Q: The target is 5-formyltetrahydrofolate cyclo-ligase from Bacillota: MERVTKPDIRLVKKELRDRMKELRRNLPPADKAAKDAAILNRVTALPEYQKARLLLTYVSTAIEVDTHALIARALADGKRVAVPYCIPGKTEMLFCQIGGMEDLSPGTFGVLEPNPELQPVLTDFSHSICILPGLSFDLQGYRLGYGKGYYDRFLSKYHGVNIGVCYNVCLKPLLPHGRYDKMVAILATEKFVKRFVPQPVRPNRNKPVRRRASRPEGDFHGRR

The starting design is a 63-residue minibinder: MEEIFLKGELLYGLENGKLVELYIDAYRKGNYIYFTYNGERWKKYTEDTDVDKILIDFSEFLD

Folding the sequences together gives this model.
Amino acid sequence: MERVTKPDIRLVKKELRDRMKELRRNLPPADKAAKDAAILNRVTALPEYQKARLLLTYVSTAIEVDTHALIARALADGKRVAVPYCIPGKTEMLFCQIGGMEDLSPGTFGVLEPNPELQPVLTDFSHSICILPGLSFDLQGYRLGYGKGYYDRFLSKYHGVNIGVCYNVCLKPLLPHGRYDKMVAILATEKFVKRFVPQPVRPNRNKPVRRRASRPEGDFHGRR
Amino acid sequence: MEEIFLKGELLYGLENGKLVELYIDAYRKGNYIYFTYNGERWKKYTEDTDVDKILIDFSEFLD
């Protein structure tokens, strides 16, 4: 049955979020573990990761790309690690430095959080990278989050390299996005890494055209 | 008549713990999209014209 009027963008986003959550809940545990390991390997192979002195990252839930192993790896690599504390009643997050997962306990939304009375709140994000959660990403670099606005607010002020992590099955060609939505600088999936050039704020409904100047010569090789 | 869909689209793969450049060309001839990737050439039947959907579908074959 076709609709006569334009779909409500909030309803489109809600349906998409519900779909992505279901896909993630249905990932077989062994497949999820393999995908999480492959994404970890790609993130830690980035020059941006290798040069960073500070990792800002979300603390993953069961349906998200795993960050527990990434946190342990970053600490073992000699980096500082900070994770968010969601301020009650606000859309603002604080990033608290942690020494390990033992510094965390269940908090807002059932997500493991630091205690800002025990873990130092960081305000200087020099030499950092930020790992972004998302239910979906598109190949323009836009992110579909949980709809609470925490990362959107943080990203309005964050100037370091942001890195989206996502399962390939959760990618979309085009996501609905607002005029002021922020793109990620880097997207990593279990299949590939893609880098994006920052772009100015764009009108709604525009689809970027992607072209490169390079032209490889055509050779035939057998399939592997 | 060929139609160029992607010219030198850059993704990164992972080989031996290091990111490596993957340049992807894709052009349409009839109902086939032809890919050139890492010196190898493939084709896929498709009626899709959305470049990003085609690239996502192709990426499932990357290691």

Where does it sit?

A: The binder's first strand pairs with the target strand around Val193. Binder leucines reach the target helix carrying Arg42 and Ala45, while the binder's helix lies against target Leu139, Asn168 and Pro173. All structures and outcomes here are computed, and none is confirmed by experiment.

Q: What happens with Glu9Asp and Gly17Met in the binder?

A: Together they are expected to hurt badly. Glu9, on the first strand, forms a salt bridge with target Lys194, and Gly17, in a loop, grazes target Ala45. The candidate cannot be placed reliably. Aspartate may be too short for the bridge, or the loop may need glycine's flexibility.

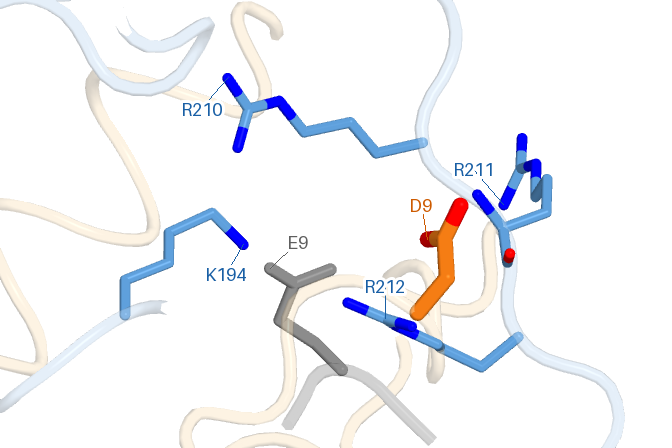
Glu9Asp overlaid on the earlier pose, with the old side chain gray, the new one orange and target residues, including Lys194, blue. The close-ups each come from a single predicted structure, whose polar contacts are dashed; the discussion ignores those that don't recur across predictions.

Q: And Leu11Glu, on the same strand?

A: It is expected to hurt severely. Leu11 rests against target Phe192 and Lys194, whereas glutamate leaves no dependable pose. Despite the nearby lysine, burying a charge beside an aromatic ring is probably too costly.

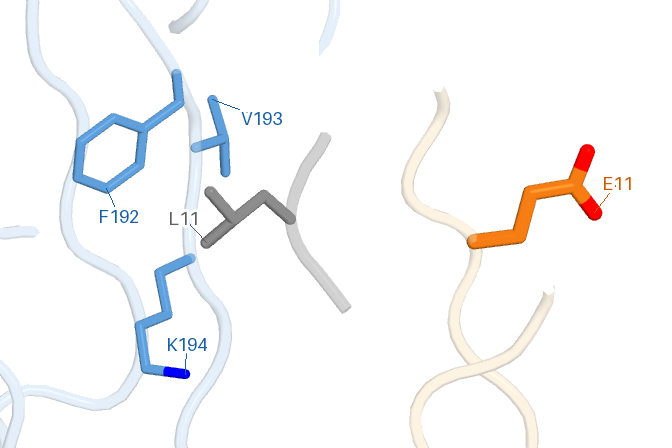
Leu11Glu overlaid on the earlier pose, beside target Phe192, Val193 and Lys194.

Q: What about Leu62Ile, in the binder's tail?

A: This is expected to hurt a great deal. Leu62 makes a backbone hydrogen bond to target Lys191. Isoleucine instead leans on target Phe192, and the binder shifts. Branching close to the backbone may disfavor the shape that allows the bond.

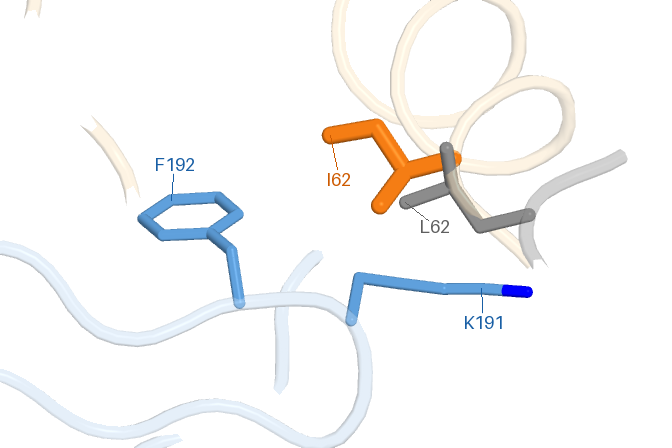
Leu62Ile near target Lys191 and Phe192, with the old binder overlaid on the new pose.

Q: How does Ser59Thr, in the helix, fare?

A: It is expected to help, and this candidate becomes the best design so far. Both residues hydrogen-bond to target Asn168 and touch Phe192, so the local contacts do not explain the gain. The pose adjusts, bringing binder Arg41 against target Glu217. Threonine's extra methyl may also fill space better.

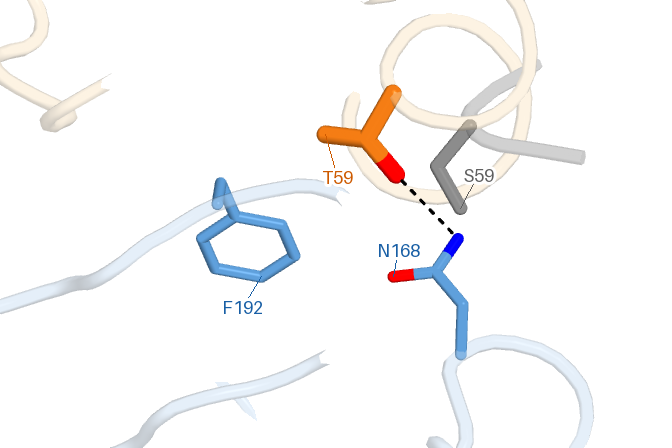
Ser59Thr beside target Asn168 and Phe192.

Q: Suppose Thr36Val and Asp63Pro are added to that?

A: The pair is expected to help, and both are carried forward. Position 36, on the third strand, has no lasting target contact either way. Terminal Asp63 only brushes target Arg42, and proline brushes Arg42 and Lys191. The binder moves and its Arg41 leaves target Glu217. These contacts offer no clear explanation, and neither substitution can be credited alone.

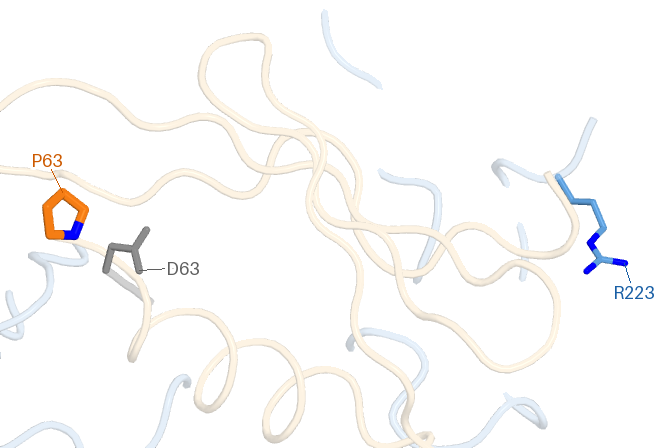
Asp63Pro with target Arg223.

Q: What do Ile56Asn and Thr59Ala do?

A: They are expected to hurt heavily. In the helix, Ile56 nestles among target Leu139, Leu171, Lys172 and Pro173, while Thr59 bonds to target Asn168 and touches Phe192. No convincing placement remains. Polar asparagine probably suits that largely hydrophobic patch poorly, and alanine lacks the hydroxyl, but their effects cannot be separated.

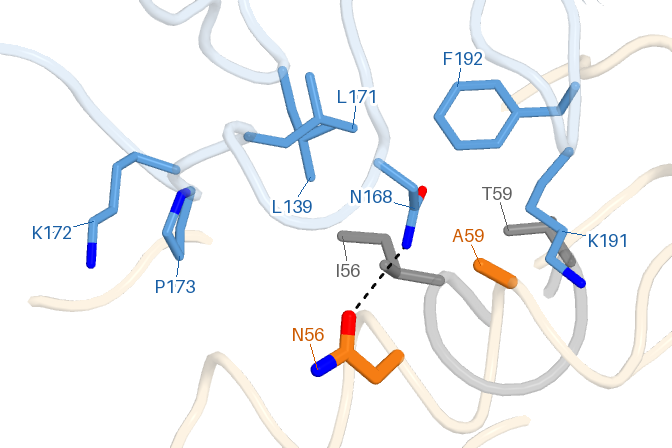
Ile56Asn and Thr59Ala among target residues including Leu139, Asn168, Pro173 and Phe192.

Q: And Leu19Ile with Thr59Ile?

A: Little difference is expected, so neither is kept. On the second strand, Ile19 meets target Ala45 and Leu46 as leucine does. Ile59 gives up the bond to target Asn168 and lies against Lys191 and Phe192. As the pose shifts, the helix loses contacts with target Leu139, Gln140 and Asn168, while binder residues 41 to 43 gain some, including a salt bridge from Lys43 to target Glu217. Gains and losses may cancel.

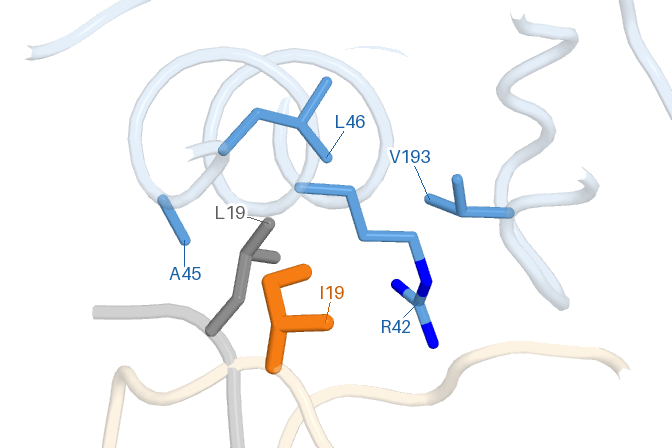
Leu19Ile beside target Arg42, Ala45, Leu46 and Val193.

Q: How do Leu10Ala and Leu55Val turn out?

A: This combination is expected to hurt greatly. Leu10, on the first strand, only skims target Lys194, while Leu55, in the helix, sits against target Leu139. With both shortened, the binder finds no reliable position. The smaller side chains may leave gaps within the binder or at the interface, and either could be responsible.

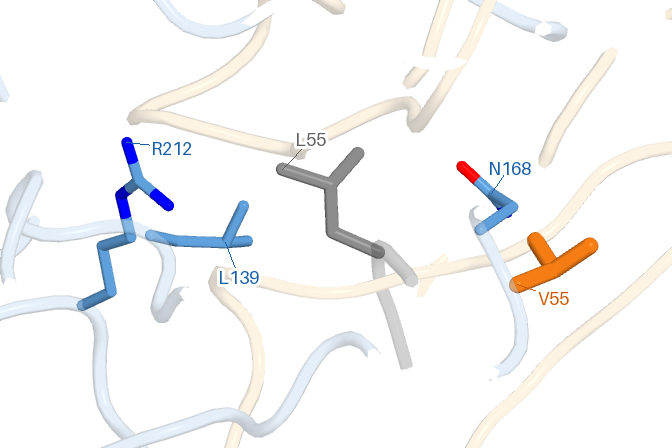
Leu55Val overlaid on the earlier pose, near target Leu139, Asn168 and Arg212.

Q: What about Leu19Asp?

A: That is expected to hurt sharply. Aspartate trades leucine's contacts with target Ala45 and Leu46 for a salt bridge with Arg42. The binder shifts, and its Leu14 leaves target Asn41 and Arg42. The charge pair apparently cannot repay the lost packing.

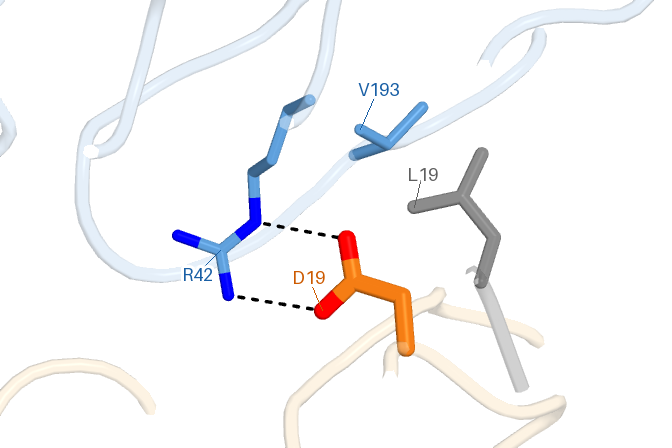
Leu19Asp near target Arg42 and Val193, with the old binder overlaid on the new pose.

Q: What follows from Lys53Ile with Leu62Tyr?

A: They are expected to hurt badly. Lys53, in the helix, lies against target Pro173, and Leu62 has its backbone bond to target Lys191. The candidate has no trustworthy pose. Since Leu62Ile alone also fares poorly, the tail may be sensitive to side-chain shape, though Lys53Ile could contribute.

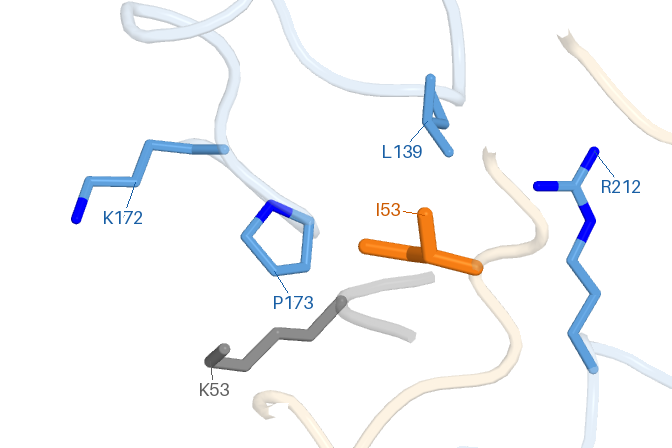
Lys53Ile overlaid on the earlier pose, near target Leu139, Lys172 and Pro173.

Q: And Ile4Lys, early in the first strand?

A: It is expected to hurt severely. Ile4 just grazes target Val209, yet with lysine the binder cannot be placed with confidence. So slight a contact hardly explains this. The charge might disturb the binder's fold or be repelled by nearby target arginines.

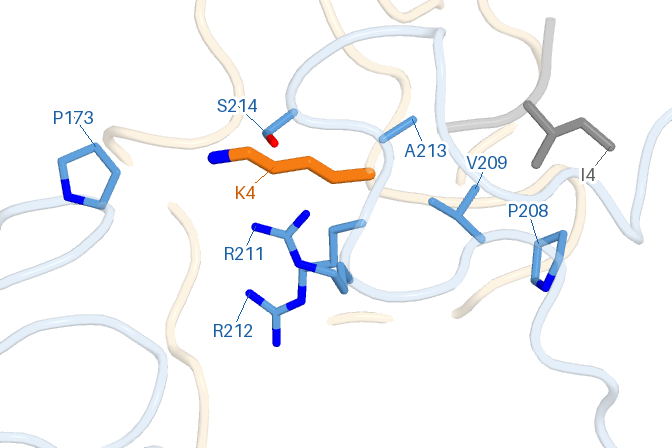
Ile4Lys overlaid on the earlier pose, near target residues including Val209, Arg211 and Arg212.

Q: What does Glu60Ser do in the helix?

A: It is expected to be roughly neutral and is not kept. Glu60 touches and hydrogen-bonds to target Asn168, but sits near the like charge of target Glu190. In a shifted pose, serine keeps only the backbone bond to target Lys191. Relief from repulsion may offset the lost contacts.

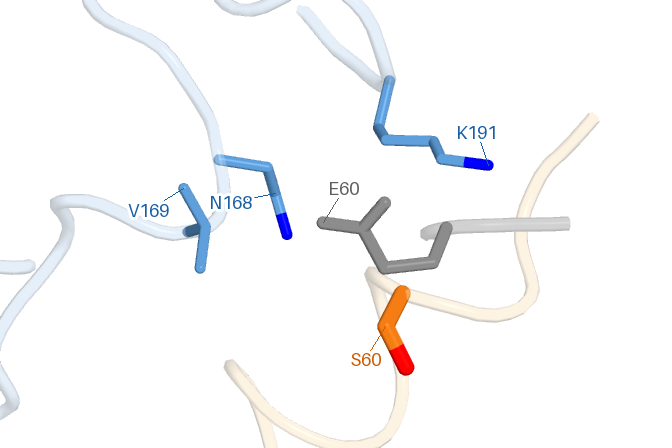
Glu60Ser beside target Asn168, Val169 and Lys191.

Q: How about Val36Ile?

A: No real change is expected, so valine stays. The pose moves, but neither residue holds a steady contact with the target, which fits an extra carbon mattering little here.

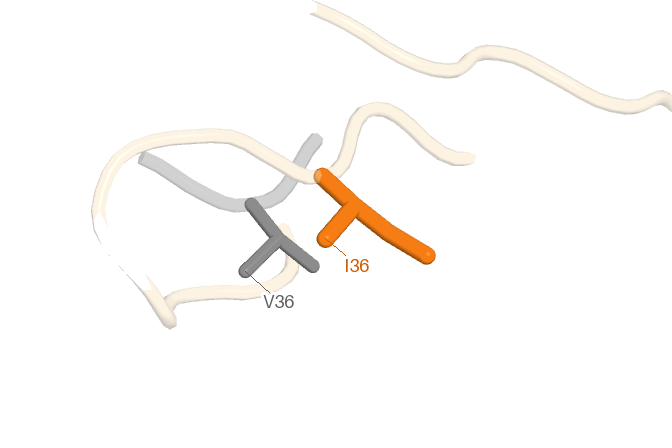
Val36Ile, with no target residue close enough to be drawn.

Q: And Gly8Arg, on the first strand?

A: This substitution is expected to help, and it joins the best design so far. Glycine only brushes target Arg205, whereas arginine rests against Asn206. Its long side chain probably reaches polar loop surface that glycine cannot. The gain comes even though the pose shifts and binder Leu55 loosens from target Leu139.

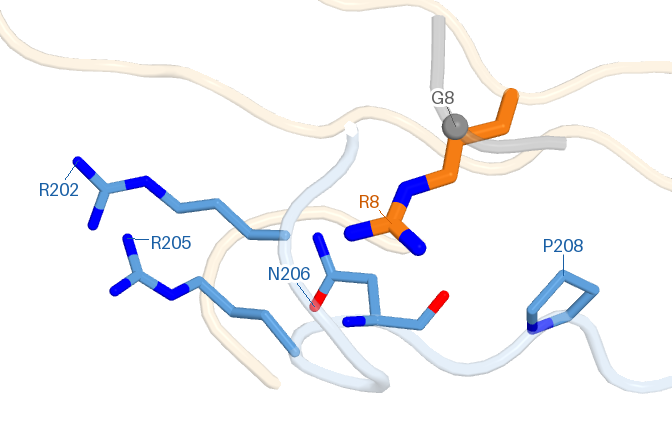
Gly8Arg near target Arg202, Arg205, Asn206 and Pro208, with the old binder overlaid on the new pose.

Q: What happens with Thr49Lys and Leu55Ile?

A: Together they are expected to hurt heavily. Loop position 49 has no stable target contact before or after. Leu55 lightly touches target Leu139, while isoleucine meets Leu174 instead. The binder shifts, its Asp52 leaves target Leu139 and Pro173, and its Lys53 also leaves Pro173. Both candidates with a beta-branched residue at 55 fare poorly, suggesting that this shape unsettles the helix, but each carries a second substitution.

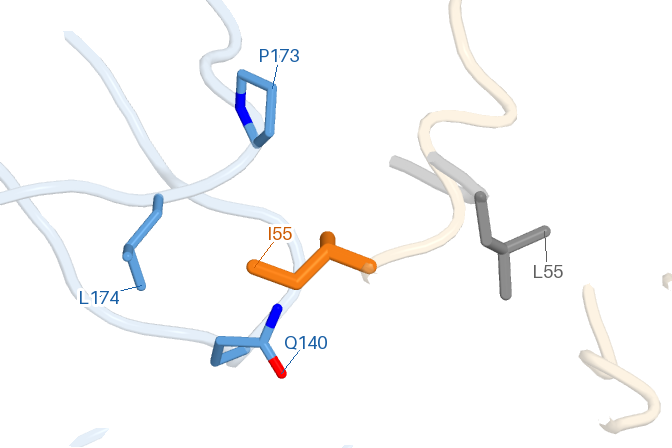
Leu55Ile near target Gln140, Pro173 and Leu174, with the old binder overlaid on the new pose.

Q: Which design is best overall?

A: The one carrying Gly8Arg, Thr36Val, Ser59Thr and Asp63Pro is predicted to be far better than the start, with a confidently modelled interface. Its sequence is: MEEIFLKRELLYGLENGKLVELYIDAYRKGNYIYFVYNGERWKKYTEDTDVDKILIDFTEFLP

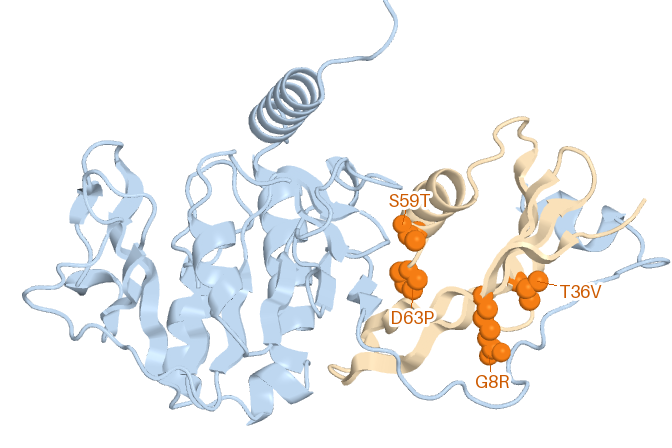
The final complex, with the target pale blue, the binder pale orange and side chains that differ from the start as orange spheres.

Q: What does this target want from a binder?

A: The predictions favor a first strand paired through the backbone of binder Tyr12 with target Val193. Along it, they favor hydrophobic Leu11 against target Phe192, Glu9 bridging to target Lys194, and Arg8 reaching target Asn206. Binder position 19 suits an aliphatic side chain against target Ala45 and Leu46.

In the binder's helix, they favor Ile56 in the patch around target Leu139 and Pro173, and threonine over serine at 59, beside target Asn168. Leucine is preferred at 62, where the backbone bonds to target Lys191, and probably at 55. The evidence for Glu9, Leu55 and Ile56 comes only from paired substitutions, while positions 36 and 60 tolerate some change.

The predictions argue against acidic residues at binder positions 11 and 19, lysine at 4 and isoleucine at 62, and more tentatively against a polar residue at 56 or beta-branching at 55.